Mutations in a nanobody designed against ferrous iron transport protein A

The target was ferrous iron transport protein A from Candidatus Avoscillospira.

Target sequence: MGEITLSTLEVGKWGSVGEIALTGSIRRRLQELGFVRGTPVQSLYDAPSGSPRAFGIRGAVIALRRSDCAMISVTPWQREDI

Starting nanobody, numbered sequentially along the chain: QVQLQESGGGLVQAGGSLRLSCAASGQTDSIDVMGWFRQAPGKEREFVALIHWSGGRTYYADSVQGRFTISRDNAETTVYLQMNSLKPEDTAVYYCAALREDDDDIVLVTTYWGQGTQVTVSS

Computed backbone of the complex, before any changes:
């Protein structure tokens, strides 16, 4: 499975963070929370409206608007990667 | 502001069942989501199951889908995790979590954690 974005990572699935195309203070805050290339991230839930989406990363829970999720690439883990 | 008390952990044989409980107290009216995470030795804490307080929608990690069921008791601000068909790889400290979404902070969800309860599944 190739790269996708956090906006399409299915609830319950893991992935490895790739590129963060966001800029400015939100990029800095994400990097402080561990959003750097290679960090494992897990999709947790969607708000009822479909935005924001919540993720687990390095012991923290974060919520991002779907538009921001689309700016963060992720390589999904496959089940054979057990 | 929010205190969480887990109970129900213990030792169980593979294939068995266990039911965890978590009671929230304090300023609970602002909690949006409650549920369970777990952490095995040497691993990062991972999501297990969550329930959105409004509407009761549930979410499960792939590894537990179909085996675990999260439920709630609105009157007591309590969530339960029914764990069936337990496997040795389910062995972990299970943490209750209560999440408050902050309208102004789109990066960090305020999270309250319980002390954790050990679940050990022997073969």
């Amino acid at each position: 499975m190739g790269e996708i974005t956090l906006s399409t990572l299915e609830v319950g699935k893991w992935g490895s963070v790739g590129e963060i195309a966001l800029t400015g203070s939100i990029r800095r805050r994400l990097q402080e929370l561990g959003f750097v290339r290679g960090t494992p991230v897990q999709s947790l839930y969607d708000a009822p409206s479909g935005s924001p989406r919540a993720f687990g990363i390095r012991g923290a829970v974060i919520a991002l608007r779907r538009s921001d999720c689309a700016m963060i690439s992720v390589t999904p883990w496959q089940r054979e990667d057990i | 502001q929010v205190q969480l008390q887990e109970s129900g952990g213990g030792l169980v044989q593979a294939g068995g069942s266990l039911r965890l409980s978590c009671a929230a107290s304090g300023q609970t009216d602002s909690i949006d989501v409650m549920g369970w995470f777990r952490q095995a030795p040497g691993k990062e804490r991972e999501f297990v199951a969550l329930i959105h307080w409004s509407g009761g929608r549930t979410y499960y990690a792939d590894s537990v889908q179909g085996r675990f069921t999260i439920s709630r008791d609105n009157a007591e601000t309590t969530v339960y995790l029914q764990m069936n068909s337990l496997k040795p790889e389910d062995t972990a400290v299970y943490y209750c979590a209560a999440l408050r979404e902050d309208d102004d902070d789109i990066v960090l969800v305020t999270t309250y954690w319980g002390q954790g309860t050990q679940v050990t599944v022997s073969s």

All structures and effects on binding were predicted by computation, and none was measured by experiment.

The first mutant changed leucine 99 to isoleucine in the binder's CDR3, and it looked like an improvement in predicted binding. Both side chains packed against the target's Tyr45 and Val61, while a hydrogen bond from binder Glu101 to Tyr45 was lost. Isoleucine branches nearer the backbone and may have fitted this hydrophobic spot better, although the contacts did not show why. The mutant became the working design.

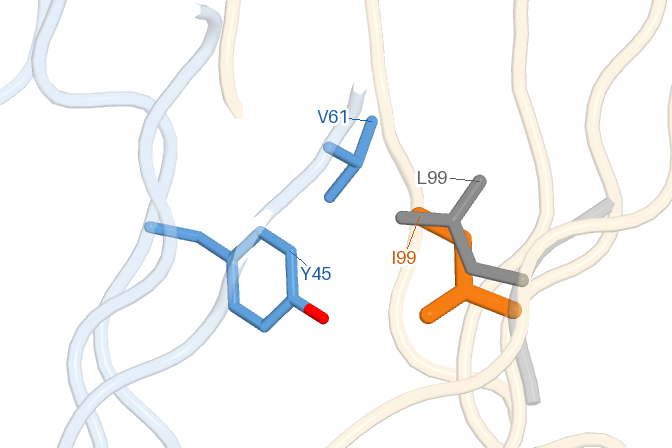
Leucine 99 to isoleucine beside target Tyr45 and Val61, with the old side chain in gray, the new one in orange and target residues in blue. In every panel, a dashed line is a polar contact in that particular model; only those that persist from model to model count as bonds in the text.

Changing tyrosine 59 to isoleucine in CDR2, together with leucine 108 to aspartate in CDR3, reduced predicted binding relative to the working design. Ile59 still touched the target's Tyr45 but lost contact with Val11 and the hydrogen bond to the Asp46 backbone. Leu108 had lain against target Pro52, Ala63, Leu64 and Arg65, with a backbone hydrogen bond to Ala63, whereas Asp108 only grazed Ala63. Either mutation could have been responsible, and neither was kept.

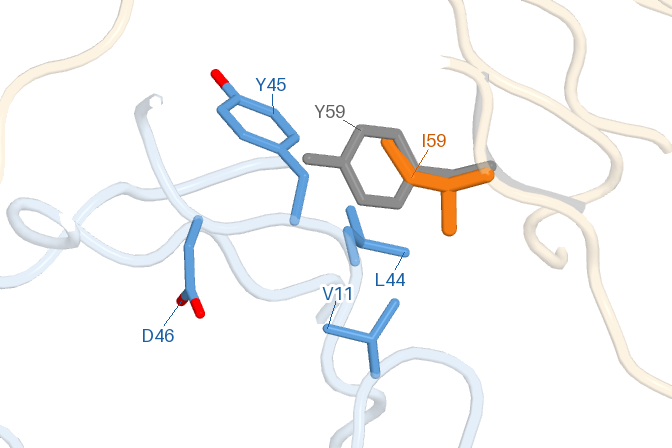
Tyrosine 59 to isoleucine, with target Val11, Leu44, Tyr45 and Asp46.

With threonine 111 to arginine in CDR3, predicted binding suffered severely. Thr111 had only brushed the target's Val61, and the mutant could not be placed reliably on the target. So marginal a contact did not explain the loss, though a long, charged side chain may have disturbed the loop.

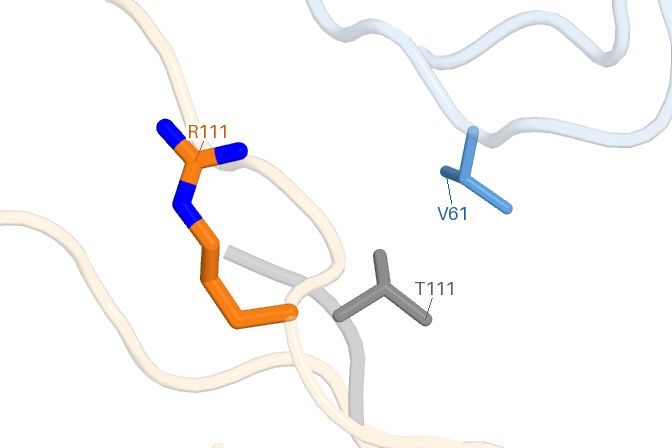
Threonine 111 to arginine, laid onto the earlier design's pose near target Val61.

The leucine 108 to glutamate mutant, also in CDR3, looked like a step backward in the model. Glu108 left the leucine's site around target Pro52 and Leu64 and lay against Leu33 instead. The binder also lost the hydrogen bond from its Asp105 backbone to target Arg65 and the packing of its Trp113 on target Val61. A carboxylate was probably a poor match for the largely nonpolar site, despite the nearby arginine.

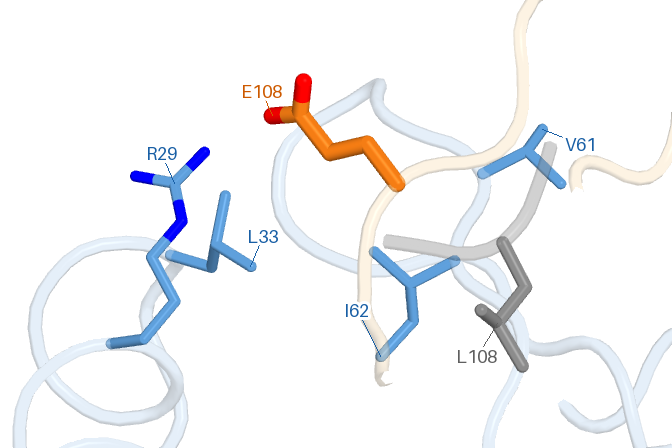
Leucine 108 to glutamate, with the old binder laid onto the new pose, near target Arg29, Leu33, Val61 and Ile62.

Two CDR3 mutations, aspartate 105 to phenylalanine and isoleucine 106 to leucine, together lowered predicted binding. Phe105 scarcely reached the target's Arg65, to which the Asp105 backbone had been hydrogen bonded. Leu106 kept the isoleucine's contact with target Ile26 but not with Arg29. Binder Leu108 also lost its backbone bond to target Ala63, suggesting a shift in the loop that could not be assigned to either mutation.

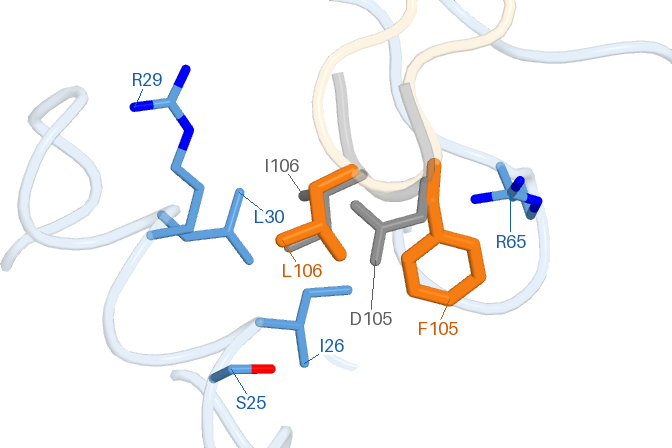
Aspartate 105 to phenylalanine and isoleucine 106 to leucine, with target Ile26, Arg29 and Arg65.

When leucine 108 to isoleucine was combined with valine 109 to glutamine in CDR3, modelled binding fell sharply, and no dependable complex emerged. The original pair had covered the target's Pro52 and the stretch from Val61 to Arg65. Placing a polar amide where Val109 had met Val61, Ile62 and Ala63 may have been costly, but the altered branching at binder position 108 could also have contributed.

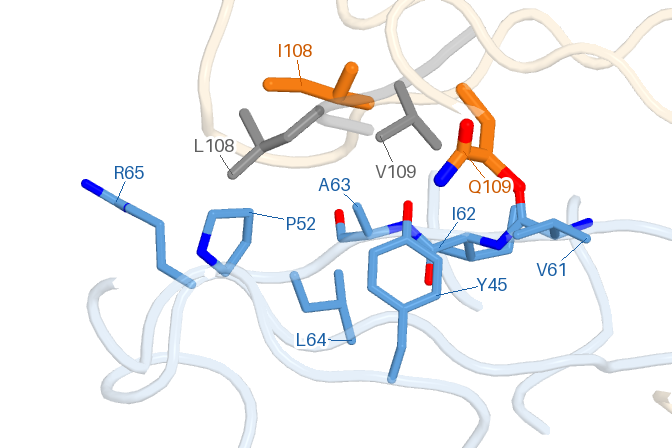
Leucine 108 to isoleucine and valine 109 to glutamine, with target Pro52 and Val61 through Arg65.

The mutant carrying histidine 52 to leucine in CDR2 and valine 109 to phenylalanine in CDR3 looked like a large step backward in the prediction. Its position on the target was uncertain. His52 had touched target Tyr45 and Pro48 and hydrogen bonded to the Asp46 backbone, a bond that a leucine side chain cannot make. Phenylalanine may also have been too bulky for the valine's place beside target Val61.

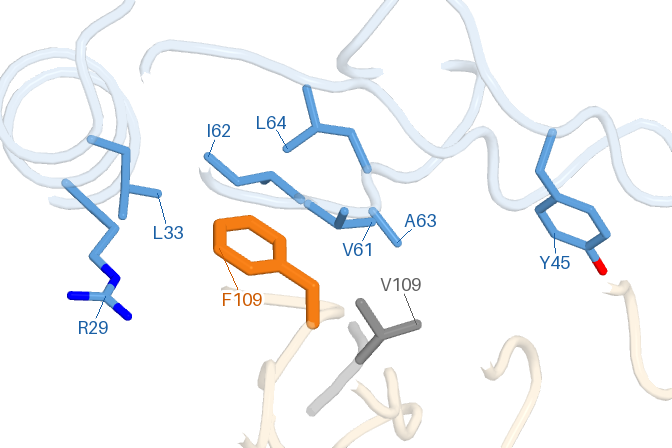
Valine 109 to phenylalanine, with target Tyr45, Val61, Ile62 and Ala63.

Pairing leucine 50 to methionine in CDR2 with threonine 111 to isoleucine in CDR3 greatly reduced predicted binding. Leu50 had rested on the target's Leu44 and Tyr45, and Thr111 at the edge of Val61. The model settled on no convincing arrangement for the mutant. Since position 111 had already proved sensitive on its own, the methionine could not be singled out.

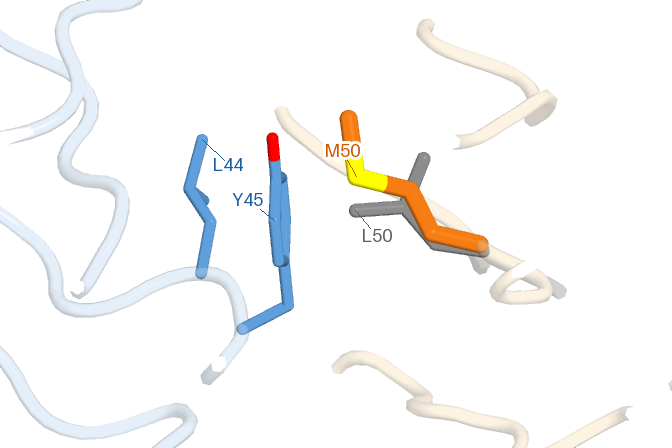
Leucine 50 to methionine, with target Leu44 and Tyr45.

With tyrosine 59 to phenylalanine in CDR2, predicted binding was essentially unaffected. The ring still packed against the target's Val11 and Tyr45, but without a hydroxyl it no longer bonded to the Asp46 backbone. Binder His52 gained a contact with target Ala47. The hydroxyl therefore appeared dispensable, although the working design retained tyrosine.

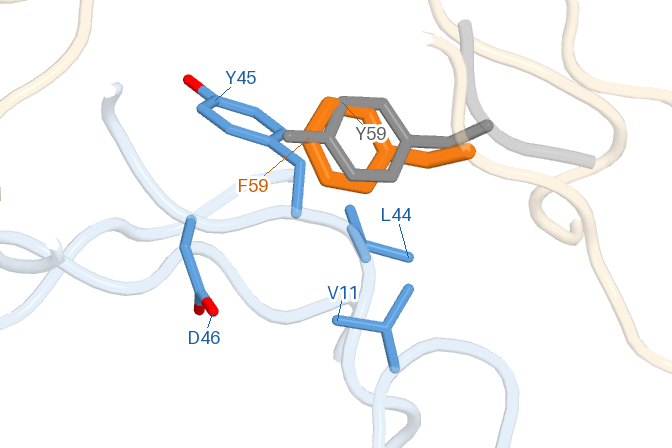
Tyrosine 59 to phenylalanine, with target Val11, Leu44, Tyr45 and Asp46.

The valine 33 to methionine mutant in CDR1 looked like a setback for predicted binding. Methionine touched the target's Tyr45 as valine had. However, binder His52 lost its hydrogen bond to the target's Asp46 backbone, and framework Glu44 came away from target Arg58. The longer side chain may have nudged the binder out of position.

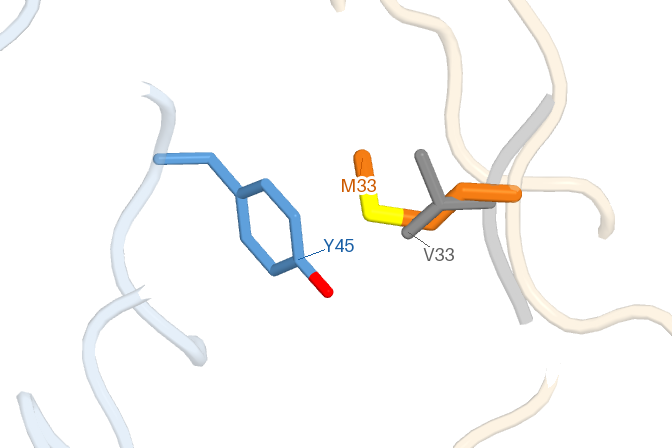
Valine 33 to methionine, with target Tyr45.

Changing tyrosine 59 to histidine in CDR2 did essentially nothing to computed binding, and the working design stood. His59 kept the contact with target Val11 but not with Tyr45, and neither it nor binder His52 bonded to the Asp46 backbone. Taken with the phenylalanine result, this suggested that a ring reaching Val11 was sufficient here.

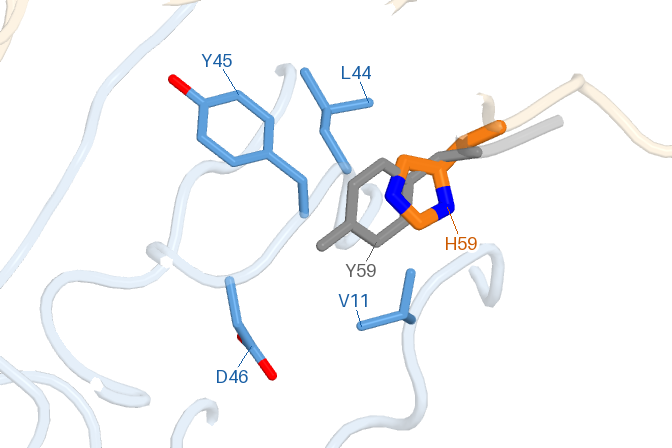
Tyrosine 59 to histidine, with target Val11, Leu44, Tyr45 and Asp46.

With valine 109 to isoleucine in CDR3, predicted binding suffered. Isoleucine met the same target residues, Val61, Ile62 and Ala63. Elsewhere, framework Glu44 and Arg45 lost their respective contacts with target Arg58 and the Gly59 backbone, and binder Leu108 left target Arg65. The site seemed to have little room for even one extra carbon.

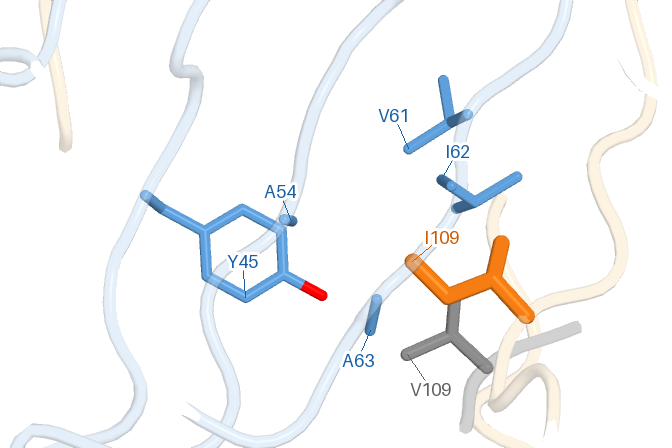
Valine 109 to isoleucine, with target Tyr45, Ala54, Val61, Ile62 and Ala63.

The threonine 111 to proline mutant in CDR3 looked like a major step backward, with no trustworthy bound structure predicted. The threonine's faint contact with target Val61 again offered no explanation. Every replacement at this position had fared badly, which suggested that threonine supported the loop's own conformation.

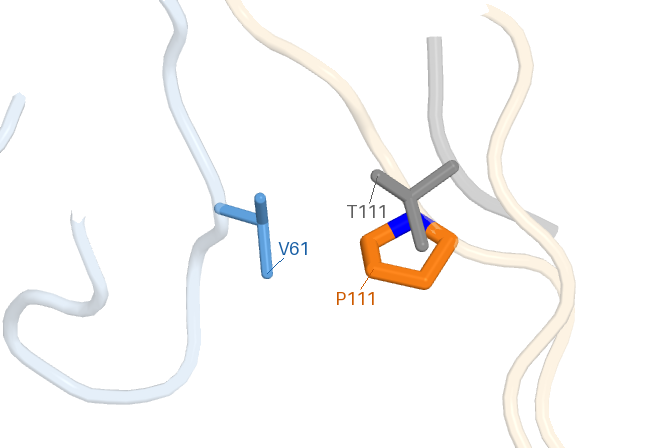
Threonine 111 to proline, laid onto the earlier design's pose near target Val61.

Changing leucine 108 to proline in CDR3 weakened predicted binding. Pro108 gave up the leucine's packing and its backbone bond to target Ala63, and only skimmed Val61 and Ile62. Binder Asp105 and Trp113 also lost their respective contacts with target Arg65 and Val61. Proline's short, rigid ring probably could not fill the site and may have redirected the loop.

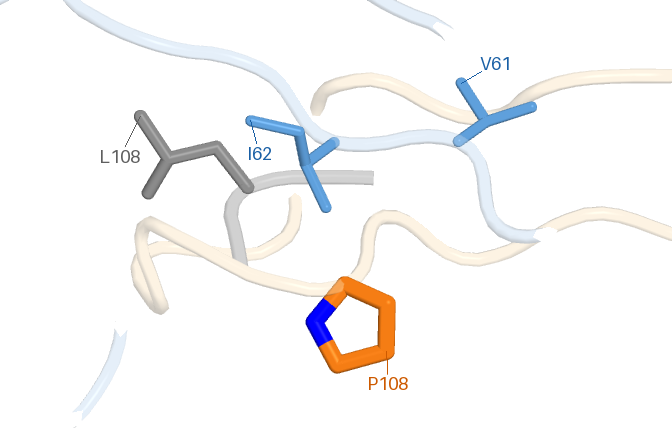
Leucine 108 to proline, with the old binder laid onto the new pose, near target Val61 and Ile62.

With valine 107 to arginine in CDR3, modelled binding declined, and the binder's placement became doubtful. Val107 had packed against the target's Ile62. Arginine put a positive charge at this hydrophobic contact, not far from target Arg29, which may have been unfavorable.

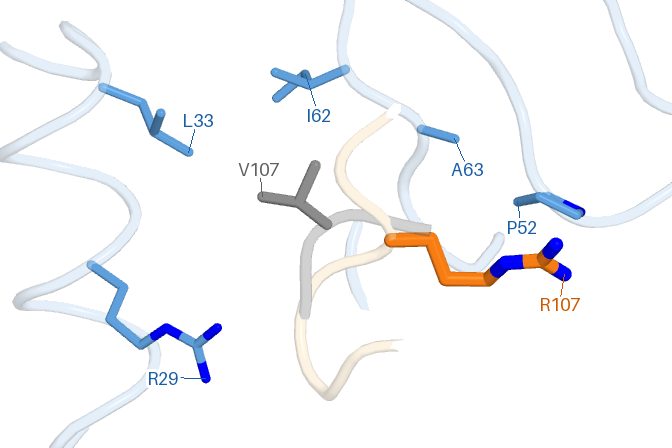
Valine 107 to arginine, with target Arg29, Leu33, Pro52, Ile62 and Ala63.

The leucine 108 to methionine mutant in CDR3 looked like a wash in the prediction and was not carried forward. Met108 preserved the packing on target Pro52, Ala63, Leu64 and Arg65, though not the backbone bond to Ala63, and binder Ile106 gained contact with target Leu30. Filling the site with a long, nonpolar side chain apparently mattered more than that bond.

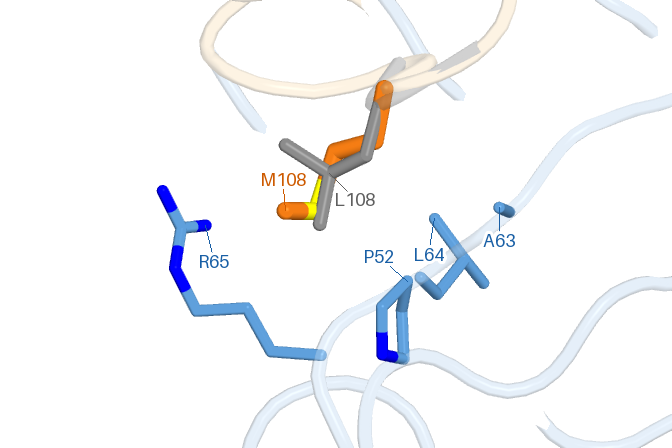
Leucine 108 to methionine, with target Pro52, Ala63, Leu64 and Arg65.

Combining leucine 50 to valine in CDR2 with aspartate 105 to serine in CDR3 greatly improved predicted binding. Val50 kept contact with the target's Tyr45 but not Leu44, and Ser105 made no lasting contact in place of the backbone bond to target Arg65. Binder Val33 and Glu101 now packed on target Pro48, and Glu101 hydrogen bonded to the Ser49 backbone. Some contacts were lost, including binder His52 with target Tyr45 and the backbone bond from binder Leu108 to target Ala63. The smaller side chains may have let the binder settle toward the Pro48 loop, but their contributions were not separated. This mutant became the working design.

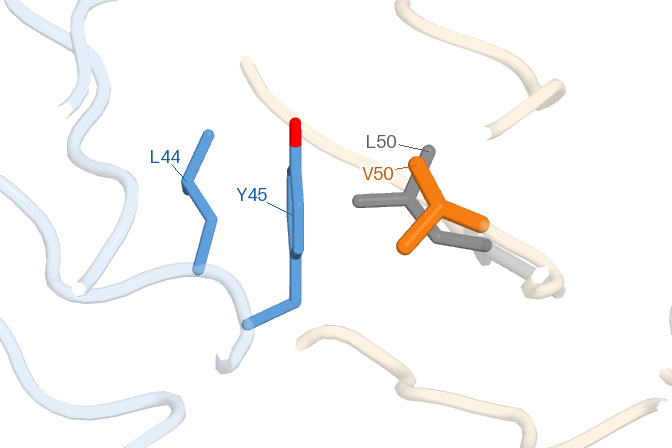
Leucine 50 to valine, with target Leu44 and Tyr45.

With glutamate 101 to tyrosine and valine 109 to phenylalanine, both in CDR3, predicted binding suffered heavily, and no reliable complex was found. Glu101 had packed on target Pro48 and hydrogen bonded to Ser49, while Val109 had lain against target Val61 and Ile62. Loss of the carboxylate, crowding by the new rings, or both could have accounted for the result.

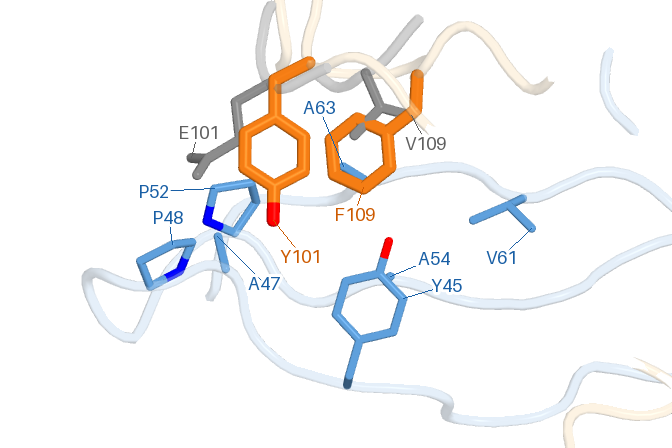
Glutamate 101 to tyrosine and valine 109 to phenylalanine, with target Tyr45, Pro48, Pro52, Val61 and Ala63.

The tyrosine 59 to serine mutant in CDR2 looked like a step backward in computed binding. Ser59 hydrogen bonded to the target's Leu44 backbone but lost the ring's contacts with Val11, Tyr45 and Asp46. Binder Val33 and Glu101 also came away from target Pro48. The new polar bond apparently did not compensate for the missing ring, and the mutation was dropped.

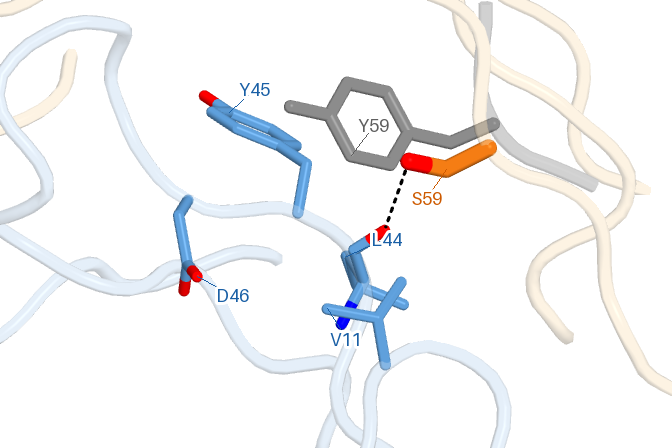
Tyrosine 59 to serine, with target Val11, Leu44, Tyr45 and Asp46.

The best design overall carried leucine 50 to valine, leucine 99 to isoleucine and aspartate 105 to serine. It was predicted to bind far better than the starting nanobody, with moderate confidence in the modelled interface.

Final sequence: QVQLQESGGGLVQAGGSLRLSCAASGQTDSIDVMGWFRQAPGKEREFVAVIHWSGGRTYYADSVQGRFTISRDNAETTVYLQMNSLKPEDTAVYYCAAIREDDDSIVLVTTYWGQGTQVTVSS

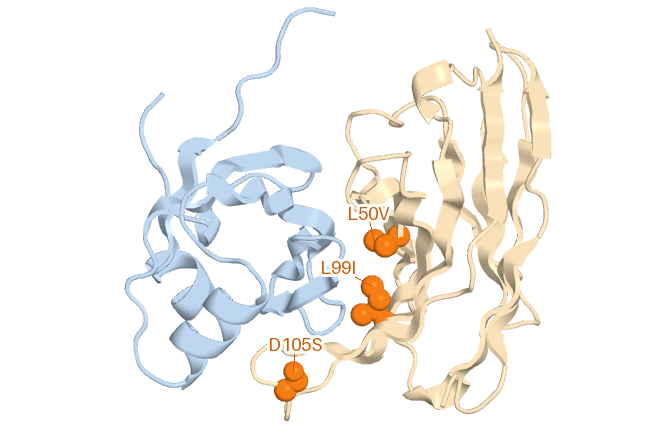
The final complex, with the target in pale blue, the binder in pale orange and the side chains that differ from the start as orange spheres.

The predictions favored a binder that covered the target's Tyr45 and Val61 with compact hydrophobic side chains, namely valine at positions 33, 50 and 109 and isoleucine at 99. They also favored leucine or methionine at binder position 108, against target Pro52 and Ala63 to Arg65, and an aromatic ring at 59, reaching target Val11. In the best design, binder Val107 and Ile106 extended the packing to target Ile62 and Ile26, and framework Phe37, Phe47 and Trp113 covered target Leu44 and Val61. Polar contacts joined binder Glu101 to target Ser49, binder His52 to the target's Asp46 backbone, and binder Asp62 to target Lys13, although none was tested in isolation. Serine at 105 was favored in combination with Val50. The predictions disfavored larger side chains at binder positions 33 and 109, acidic residues or proline at 108, arginine at 107, loss of the ring at 59, and each replacement tried for Thr111.